# A nanobody against a Pseudomonas DUF3077 protein

The target is a DUF3077 domain-containing protein from Pseudomonas.

Target sequence: MSLPKPCQQLSRDLREAAALLKWASIDLLRIAETLLTQGDETGANEIMTMALNYHDMEVKLLSYSDEVGDGKISRAEKQ

Starting nanobody: EVQLVESGGGLVQAGGSLRLSCAASGFDFDDSNSYWYRQAPGKEREWVAAIVLRSLLWYADSVKGRFTISRDNSKNTVYLQMNSLKPEDTAVYYCNVDEGKDPSDIGHYWGQGTQVTVSS

Predicted structure:
């Protein structure tokens, strides 16, 4: 059963936002790795915490996108 | 087509050890970020450990020094070695993977989970 167009757009928007968080998290991890090789363990830990928070949000947004696909979350249409 | 299958859970006494495995098919762990999460009944899922990039290891404070995450690329399997187990470690443990070497990689996967029960 196909979704209404506003719901299709919402699902895509959620997945696109999740993808941005995914790649931002990966970039943060690369920065953290560089900080570790420079001996800045405190800075690396701060960045890794940020990266984990981004990963947790990616997980949440993908879950919401799935719920839109399942019909559990919907978007009201404008006239 | 992508599957993650956790195994190695079970019932163990406090102070004991278990080794969880997460075997992948349909993609290679080599270029993936892998995470272990756990969820106790009535609680939110929480992060436990990660192996990211090629070999960067990360642990939640509650498990640091007791748990070790590792990866065997020849078996396409990620492991969680759990030592000095406590009743508080009782949960369903989930393998979670972000596949991606370049921007075209959009894969994000979960396993079905494996139960770990630590009795006092």
């Amino acid at each position: 059963m196909s979704l209404p167009k506003p719901c299709q757009q919402l699902s895509r928007d959620l997945r696109e936002a999740a993808a941005l968080l995914k790649w931002a998290s990966i970039d943060l991890l690369r920065i953290a790795e560089t900080l570790l090789t420079q001996g800045d363990e405190t800075g690396a830990n701060e960045i890794m915490t940020m990266a984990l928070n981004y990963h947790d949000m990616e997980v949440k947004l993908l879950s919401y996108s799935d719920e839109v696909g399942d019909g559990k979350i919907s978007r009201a249409e404008k006239q | 087509e992508v599957q993650l299958v956790e195994s190695g859970g079970g019932l163990v006494q406090a102070g004991g050890s278990l080794r969880l495995s997460c075997a992948a098919s349909g993609f290679d762990f080599d270029d993936s970020n892998s995470y272990w999460y756990r969820q106790a009944p009535g609680k939110e899922r929480e992060w436990v450990a990660a192996i990211v990039l090629r070999s960067l290891l990360w642990y939640a404070d509650s498990v640091k020094g007791r748990f070790t995450i590792s990866r065997d690329n020849s078996k396409n399997t990620v492991y969680l070695q759990m030592n000095s187990l406590k009743p508080e470690d009782t949960a369903v443990y989930y393998c979670n993977v972000d596949e991606g070497k370049d921007p075209s990689d959009i894969g994000h996967y979960w396993g079905q989970g494996t139960q770990v029960t630590v009795s006092s």

Numbering runs sequentially along each chain. Every structure and binding effect here is predicted by computer, not measured.

The nanobody starts against a helical surface. Its CDR2 loop covers target Leu29, Leu36 and Met48, while CDR3 reaches target Lys22, His55, Glu58 and Leu62. Between them, binder Tyr35 and Tyr37 rest on target His55.

## CDR3 and the edge of CDR2

With methionine in place of Asp98 and glycine in place of Asp102, predicted binding is reduced. In CDR3, Met98 removes a negative charge near target Glu58 but cannot keep aspartate's hydrogen bond to target His55. Binder Gly107 also loses its backbone bond to target Lys22, while position 102 remains peripheral.

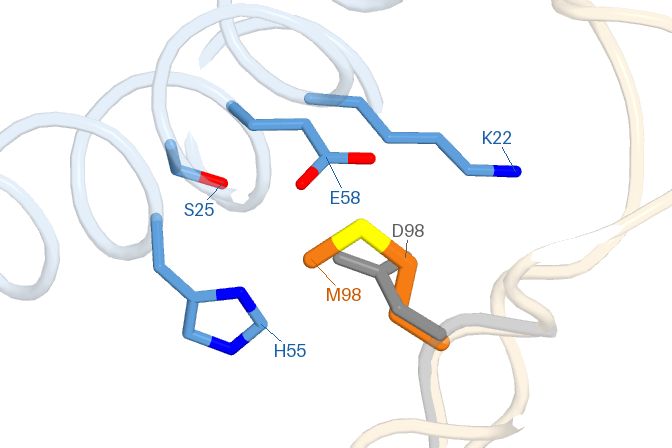
Methionine in place of Asp98 near target Lys22, His55 and Glu58, with the old side chain gray, the new orange and target residues blue. These views use one predicted model apiece and draw its polar contacts as dashes; a bond that most other predictions lack is treated as absent in the text.

Glutamine in place of Trp58, in CDR2, is predicted to strengthen binding. Both residues lie against target Met48, but glutamine's amide also hydrogen-bonds to its backbone, probably explaining the gain. This becomes the best design so far.

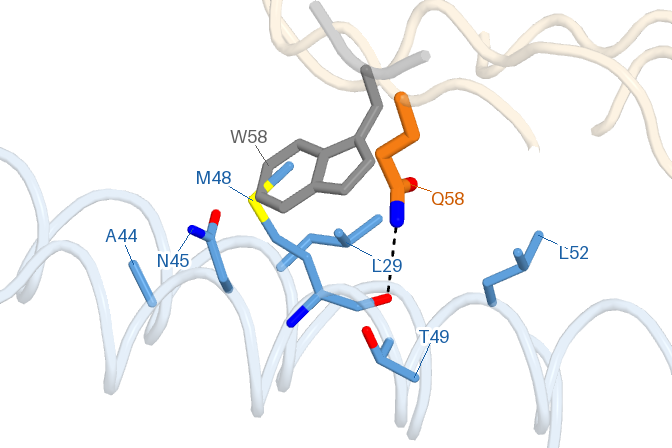
Glutamine in place of Trp58 near target Met48, Thr49 and Leu52.

Glutamate in place of Asp98 with isoleucine in place of Asp105 sharply reduces predicted binding. The longer Glu98 keeps a salt bridge to target Lys22 but loses the His55 hydrogen bond, and position 105 stops resting on target Trp23. Binder Gln58 and Gly107 lose hydrogen bonds too.

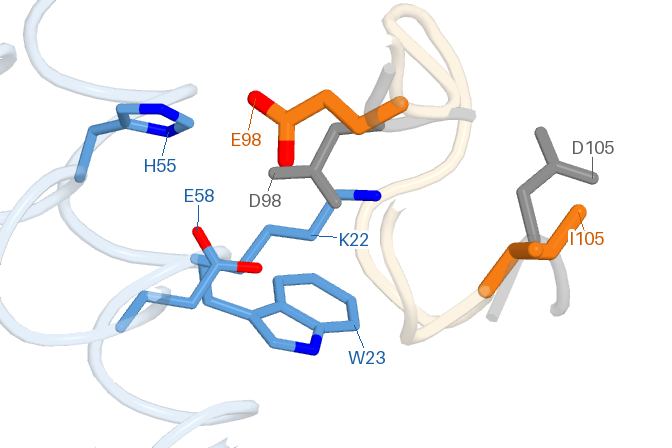
Glutamate in place of Asp98 and isoleucine in place of Asp105 near target Lys22, Trp23 and His55.

Glutamate in place of Lys101 with leucine in place of Asp102 is predicted to weaken binding greatly. Both original residues only graze target Trp23. Leu102 gains a backbone bond to target Lys22, but binder Gln58, Asp98 and Gly107 lose hydrogen bonds, suggesting a wider rearrangement.

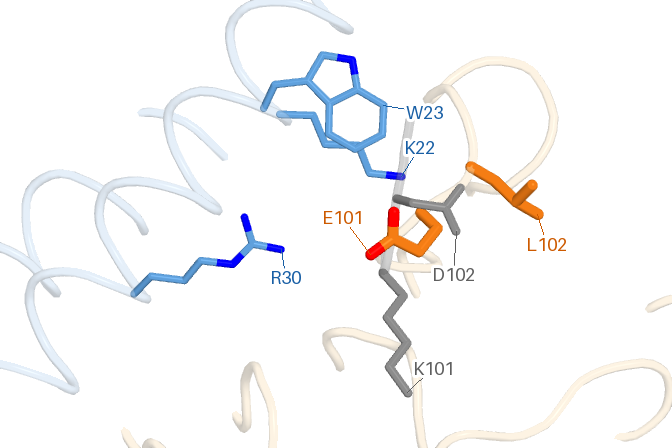
Glutamate in place of Lys101 and leucine in place of Asp102 near target Lys22, Trp23 and Arg30, with the old binder overlaid on the new pose.

## Tyr35 and CDR2

With arginine in place of Tyr35 and tryptophan in place of Arg54, predicted binding is much reduced, and no reliable arrangement emerges. Binder Arg54 only brushes target Glu33, whereas Tyr35 in CDR1 sits against target His55, so losing its ring may matter more.

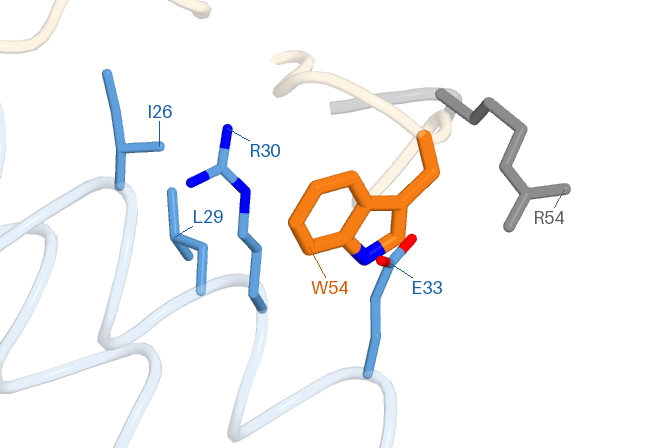
Tryptophan in place of Arg54 near target Leu29, Arg30 and Glu33, overlaid on the earlier pose.

Phenylalanine in place of Tyr35 with isoleucine in place of Gln58 also reduces predicted binding greatly. Both keep their old neighbours and add target Leu52, but neither side chain can hydrogen-bond. Bonds to target Met48, Asp56, Lys22 and, from binder Asp98, His55 disappear; extra hydrophobic contact apparently cannot compensate.

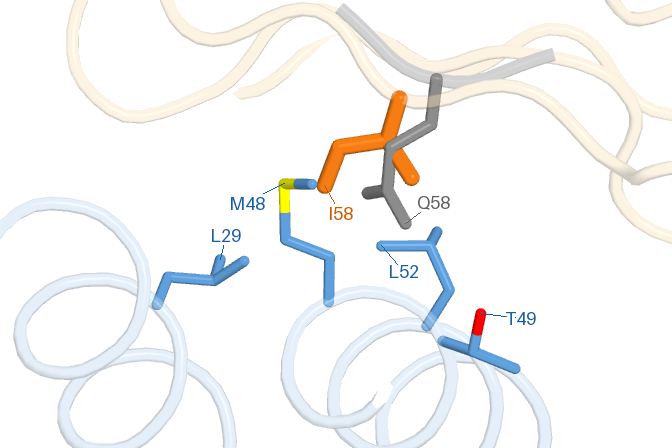
Isoleucine in place of Gln58 near target Met48, Thr49 and Leu52.

Lysine in place of Tyr35 with arginine in place of Gln58 is predicted to weaken binding severely, leaving the nanobody's placement uncertain. Long, positive side chains may suit neither target His55 nor the hydrophobic surface around Met48.

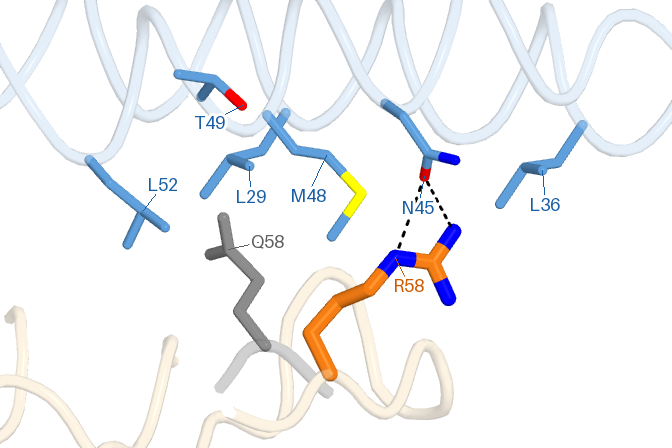
Arginine in place of Gln58 near target Met48, Thr49 and Leu52.

## The loops along the Lys22 to Glu33 helix

Given aspartate in place of Glu99 and serine in place of Lys101, predicted binding falls steeply and no dependable pose remains. Binder Glu99 bonds to target Lys22 through its backbone and Lys101 is peripheral, so side-chain contacts do not explain this.

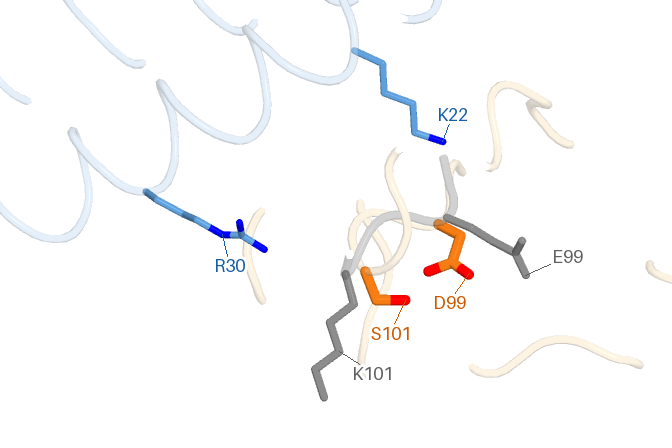
Aspartate in place of Glu99 and serine in place of Lys101 near target Lys22 and Arg30.

Proline in place of Arg54 with glutamate in place of Asp102 leaves predicted binding essentially unchanged. Old and new residues alike merely skim target Glu33 and Trp23, respectively. The variant is not kept.

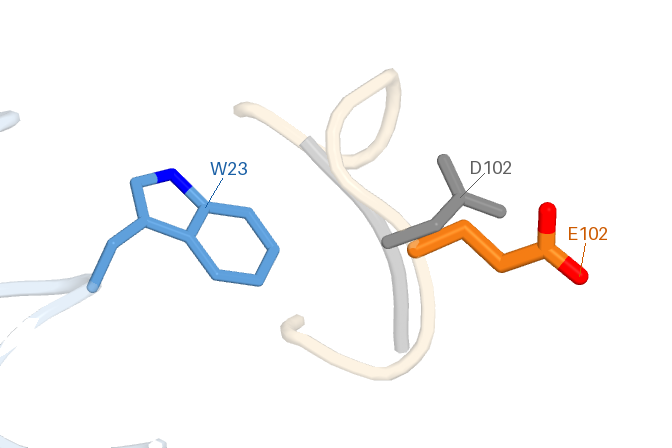
Glutamate in place of Asp102 near target Trp23.

Asparagine in place of Leu53 with valine in place of Lys101 greatly reduces predicted binding and yields no trustworthy pose. Binder Leu53 lies across target Leu29, Arg30 and Glu33, a surface that polar asparagine probably covers poorly. However, every variant altering Lys101 fares badly, so either change could be responsible.

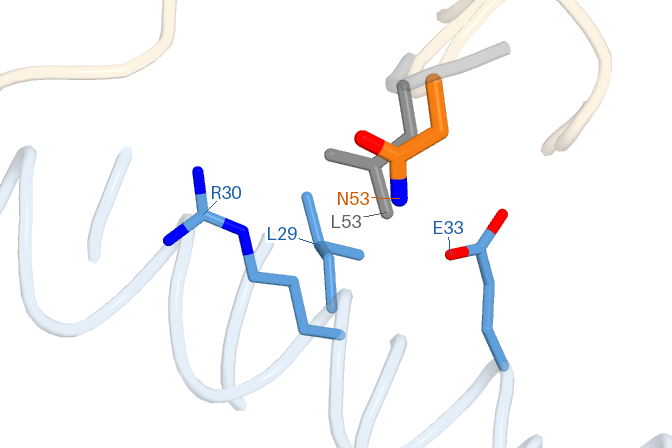
Asparagine in place of Leu53 near target Leu29, Arg30 and Glu33, overlaid on the earlier pose.

With phenylalanine in place of Asn33 and glutamine in place of Arg54, predicted binding is improved. Asparagine in CDR1 hardly reaches target Ile26 and Leu29, whereas the hydrophobic ring settles against both. Binder Gln54 adds a backbone hydrogen bond with target Glu33, and Gln58 switches its bond to target Thr49. Both changes enter the best design so far.

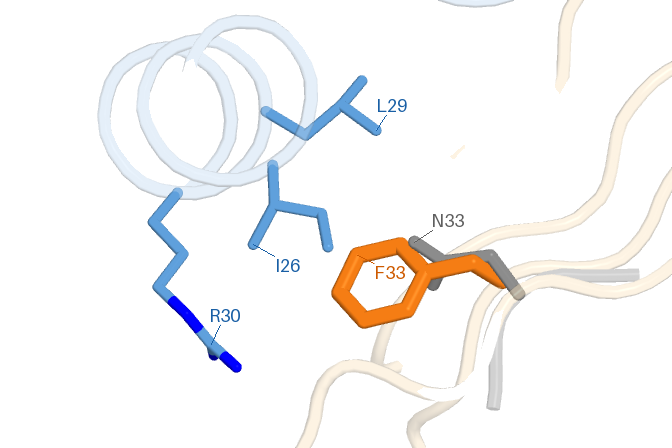
Phenylalanine in place of Asn33 near target Ile26 and Leu29.

Leucine in place of Val52 with tyrosine in place of Asp98 is predicted to weaken binding. Tyr98 keeps the hydrogen bond to target His55 and adds one to Glu58, while the new leucine reaches target Met48 as well as Leu29. Yet binder Leu53 leaves target Leu29 and Arg30, and Gln54 loses its bond, suggesting that added bulk displaces CDR2.

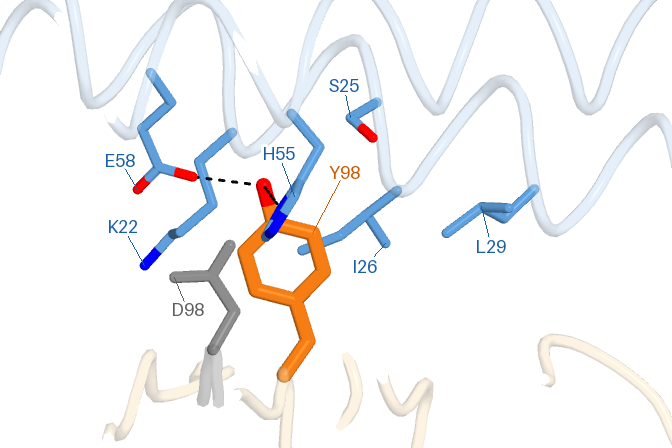
Tyrosine in place of Asp98 near target Lys22, Ile26, His55 and Glu58.

Leucine in place of Val52 with aspartate in place of Glu99 reduces predicted binding markedly. The leucine still meets target Leu29, but Asp99 loses steady contact with the target, and binder Gln54 and Gln58 lose hydrogen bonds. Both Asp99 variants fare very poorly, hinting that the shorter side chain unsettles CDR3.

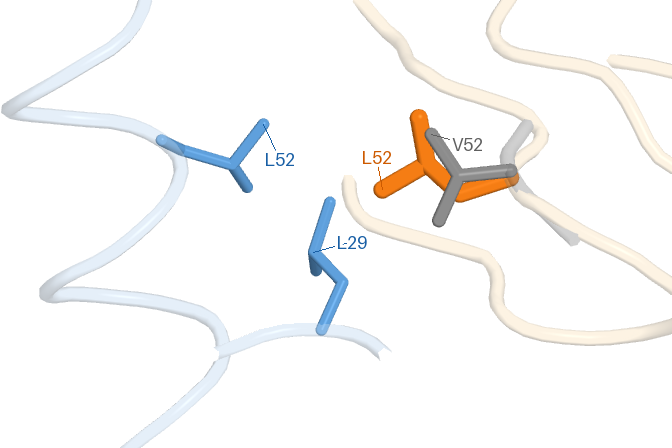
Leucine in place of Val52 near target Leu29 and Leu52.

## CDR3 and its surroundings

Arginine in place of Pro103 with threonine in place of His108 is predicted to strengthen binding. Proline only grazes target Trp23; arginine lies against it, makes a backbone hydrogen bond with it and forms a salt bridge to target Asp27. Thr108 keeps histidine's contact with target Leu62, and binder Asp105 gains a salt bridge to target Lys22. Arginine seems the likelier contributor, though it is not tested alone. Both changes join the best design so far.

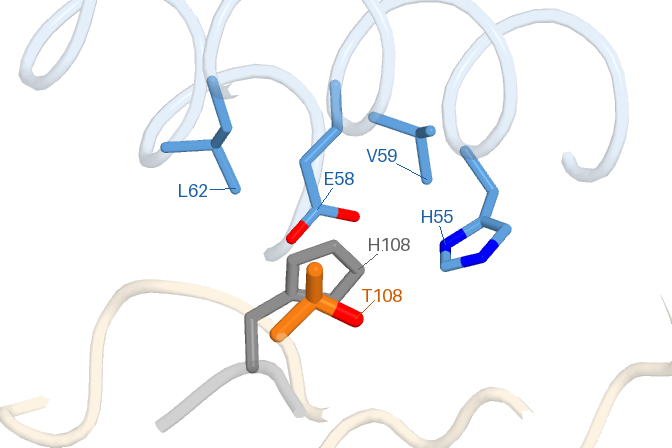
Threonine in place of His108 near target Glu58, Val59 and Leu62.

With threonine in place of Leu57 and valine in place of Gly100, predicted binding is reduced. Position 57 loses its faint contact with target Met48. Val100 touches target Ile26 but gives up glycine's backbone bond to target Arg30, perhaps because valine restricts the loop.

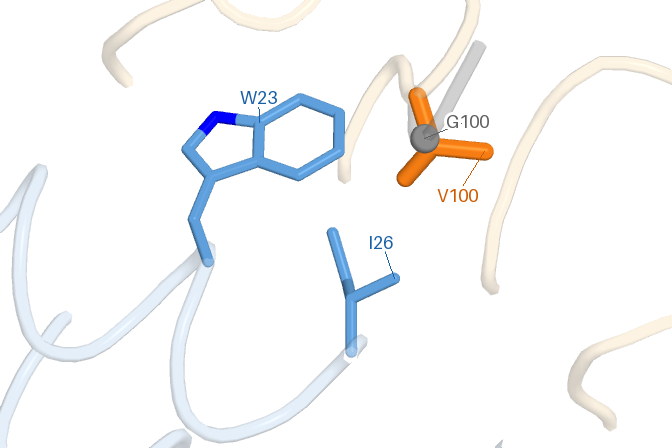
Valine in place of Gly100 near target Trp23 and Ile26.

Proline in place of Gly107 with valine in place of Thr108 reduces predicted binding considerably. Val108 still meets target Leu62, but rigid proline loses glycine's backbone bond to target Lys22. Binder Arg103 and Asp105 lose backbone bonds too, suggesting a distorted loop.

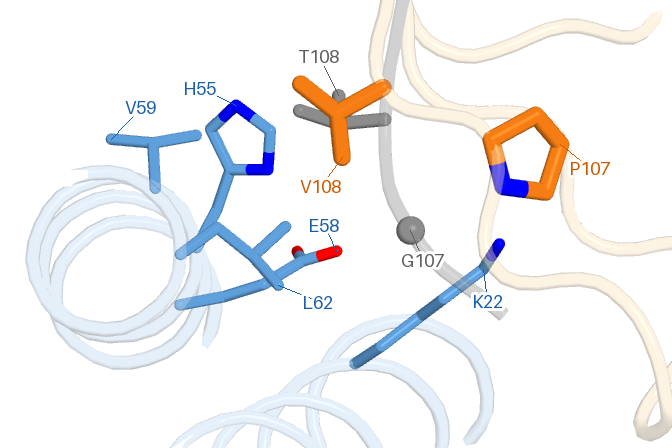
Proline in place of Gly107 and valine in place of Thr108 near target Lys22, Glu58 and Leu62.

## What the target asks of a binder

The best design overall carries Phe33, Gln54, Gln58, Arg103 and Thr108. Its modelled interface is confident, and its predicted binding is greatly improved over the start.

Final sequence: EVQLVESGGGLVQAGGSLRLSCAASGFDFDDSFSYWYRQAPGKEREWVAAIVLQSLLQYADSVKGRFTISRDNSKNTVYLQMNSLKPEDTAVYYCNVDEGKDRSDIGTYWGQGTQVTVSS

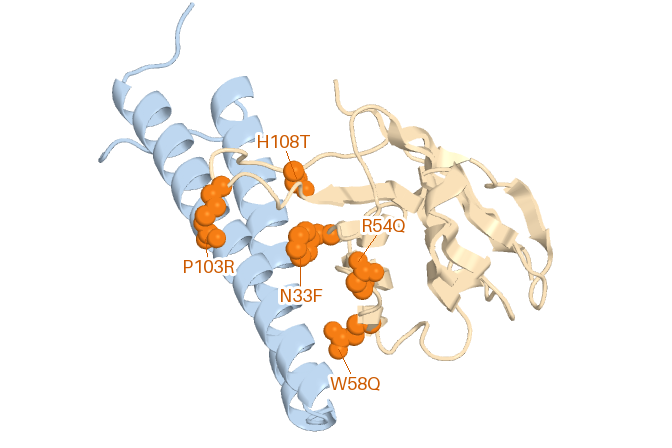
The final complex, with the target pale blue, the binder pale orange and changed side chains as orange spheres.

The predictions favor hydrophobic cover for target Ile26 and Leu29, supplied by binder Phe33, Val52 and Leu53. Beside target Met48 and Thr49, they favor a neutral hydrogen-bonding side chain, Gln58, the only change tested alone. Around target His55, they favor keeping aromatic Tyr35 and Tyr37 and short, acidic Asp98.

In CDR3, the favored pattern is backbone bonding to target Lys22 from Glu99, Asp105 and Gly107, with complementary charges: binder Arg103 against target Asp27, and Asp105 against Lys22. Binder positions 54, 102 and 108 tolerate some variation.

The paired changes suggest avoiding positive charge at binder positions 35 and 58, added bulk at 52 and 98, and replacement of Leu53, Glu99, Lys101 or the glycines at 100 and 107. A new contact tends not to help predicted binding when established hydrogen bonds are lost with it.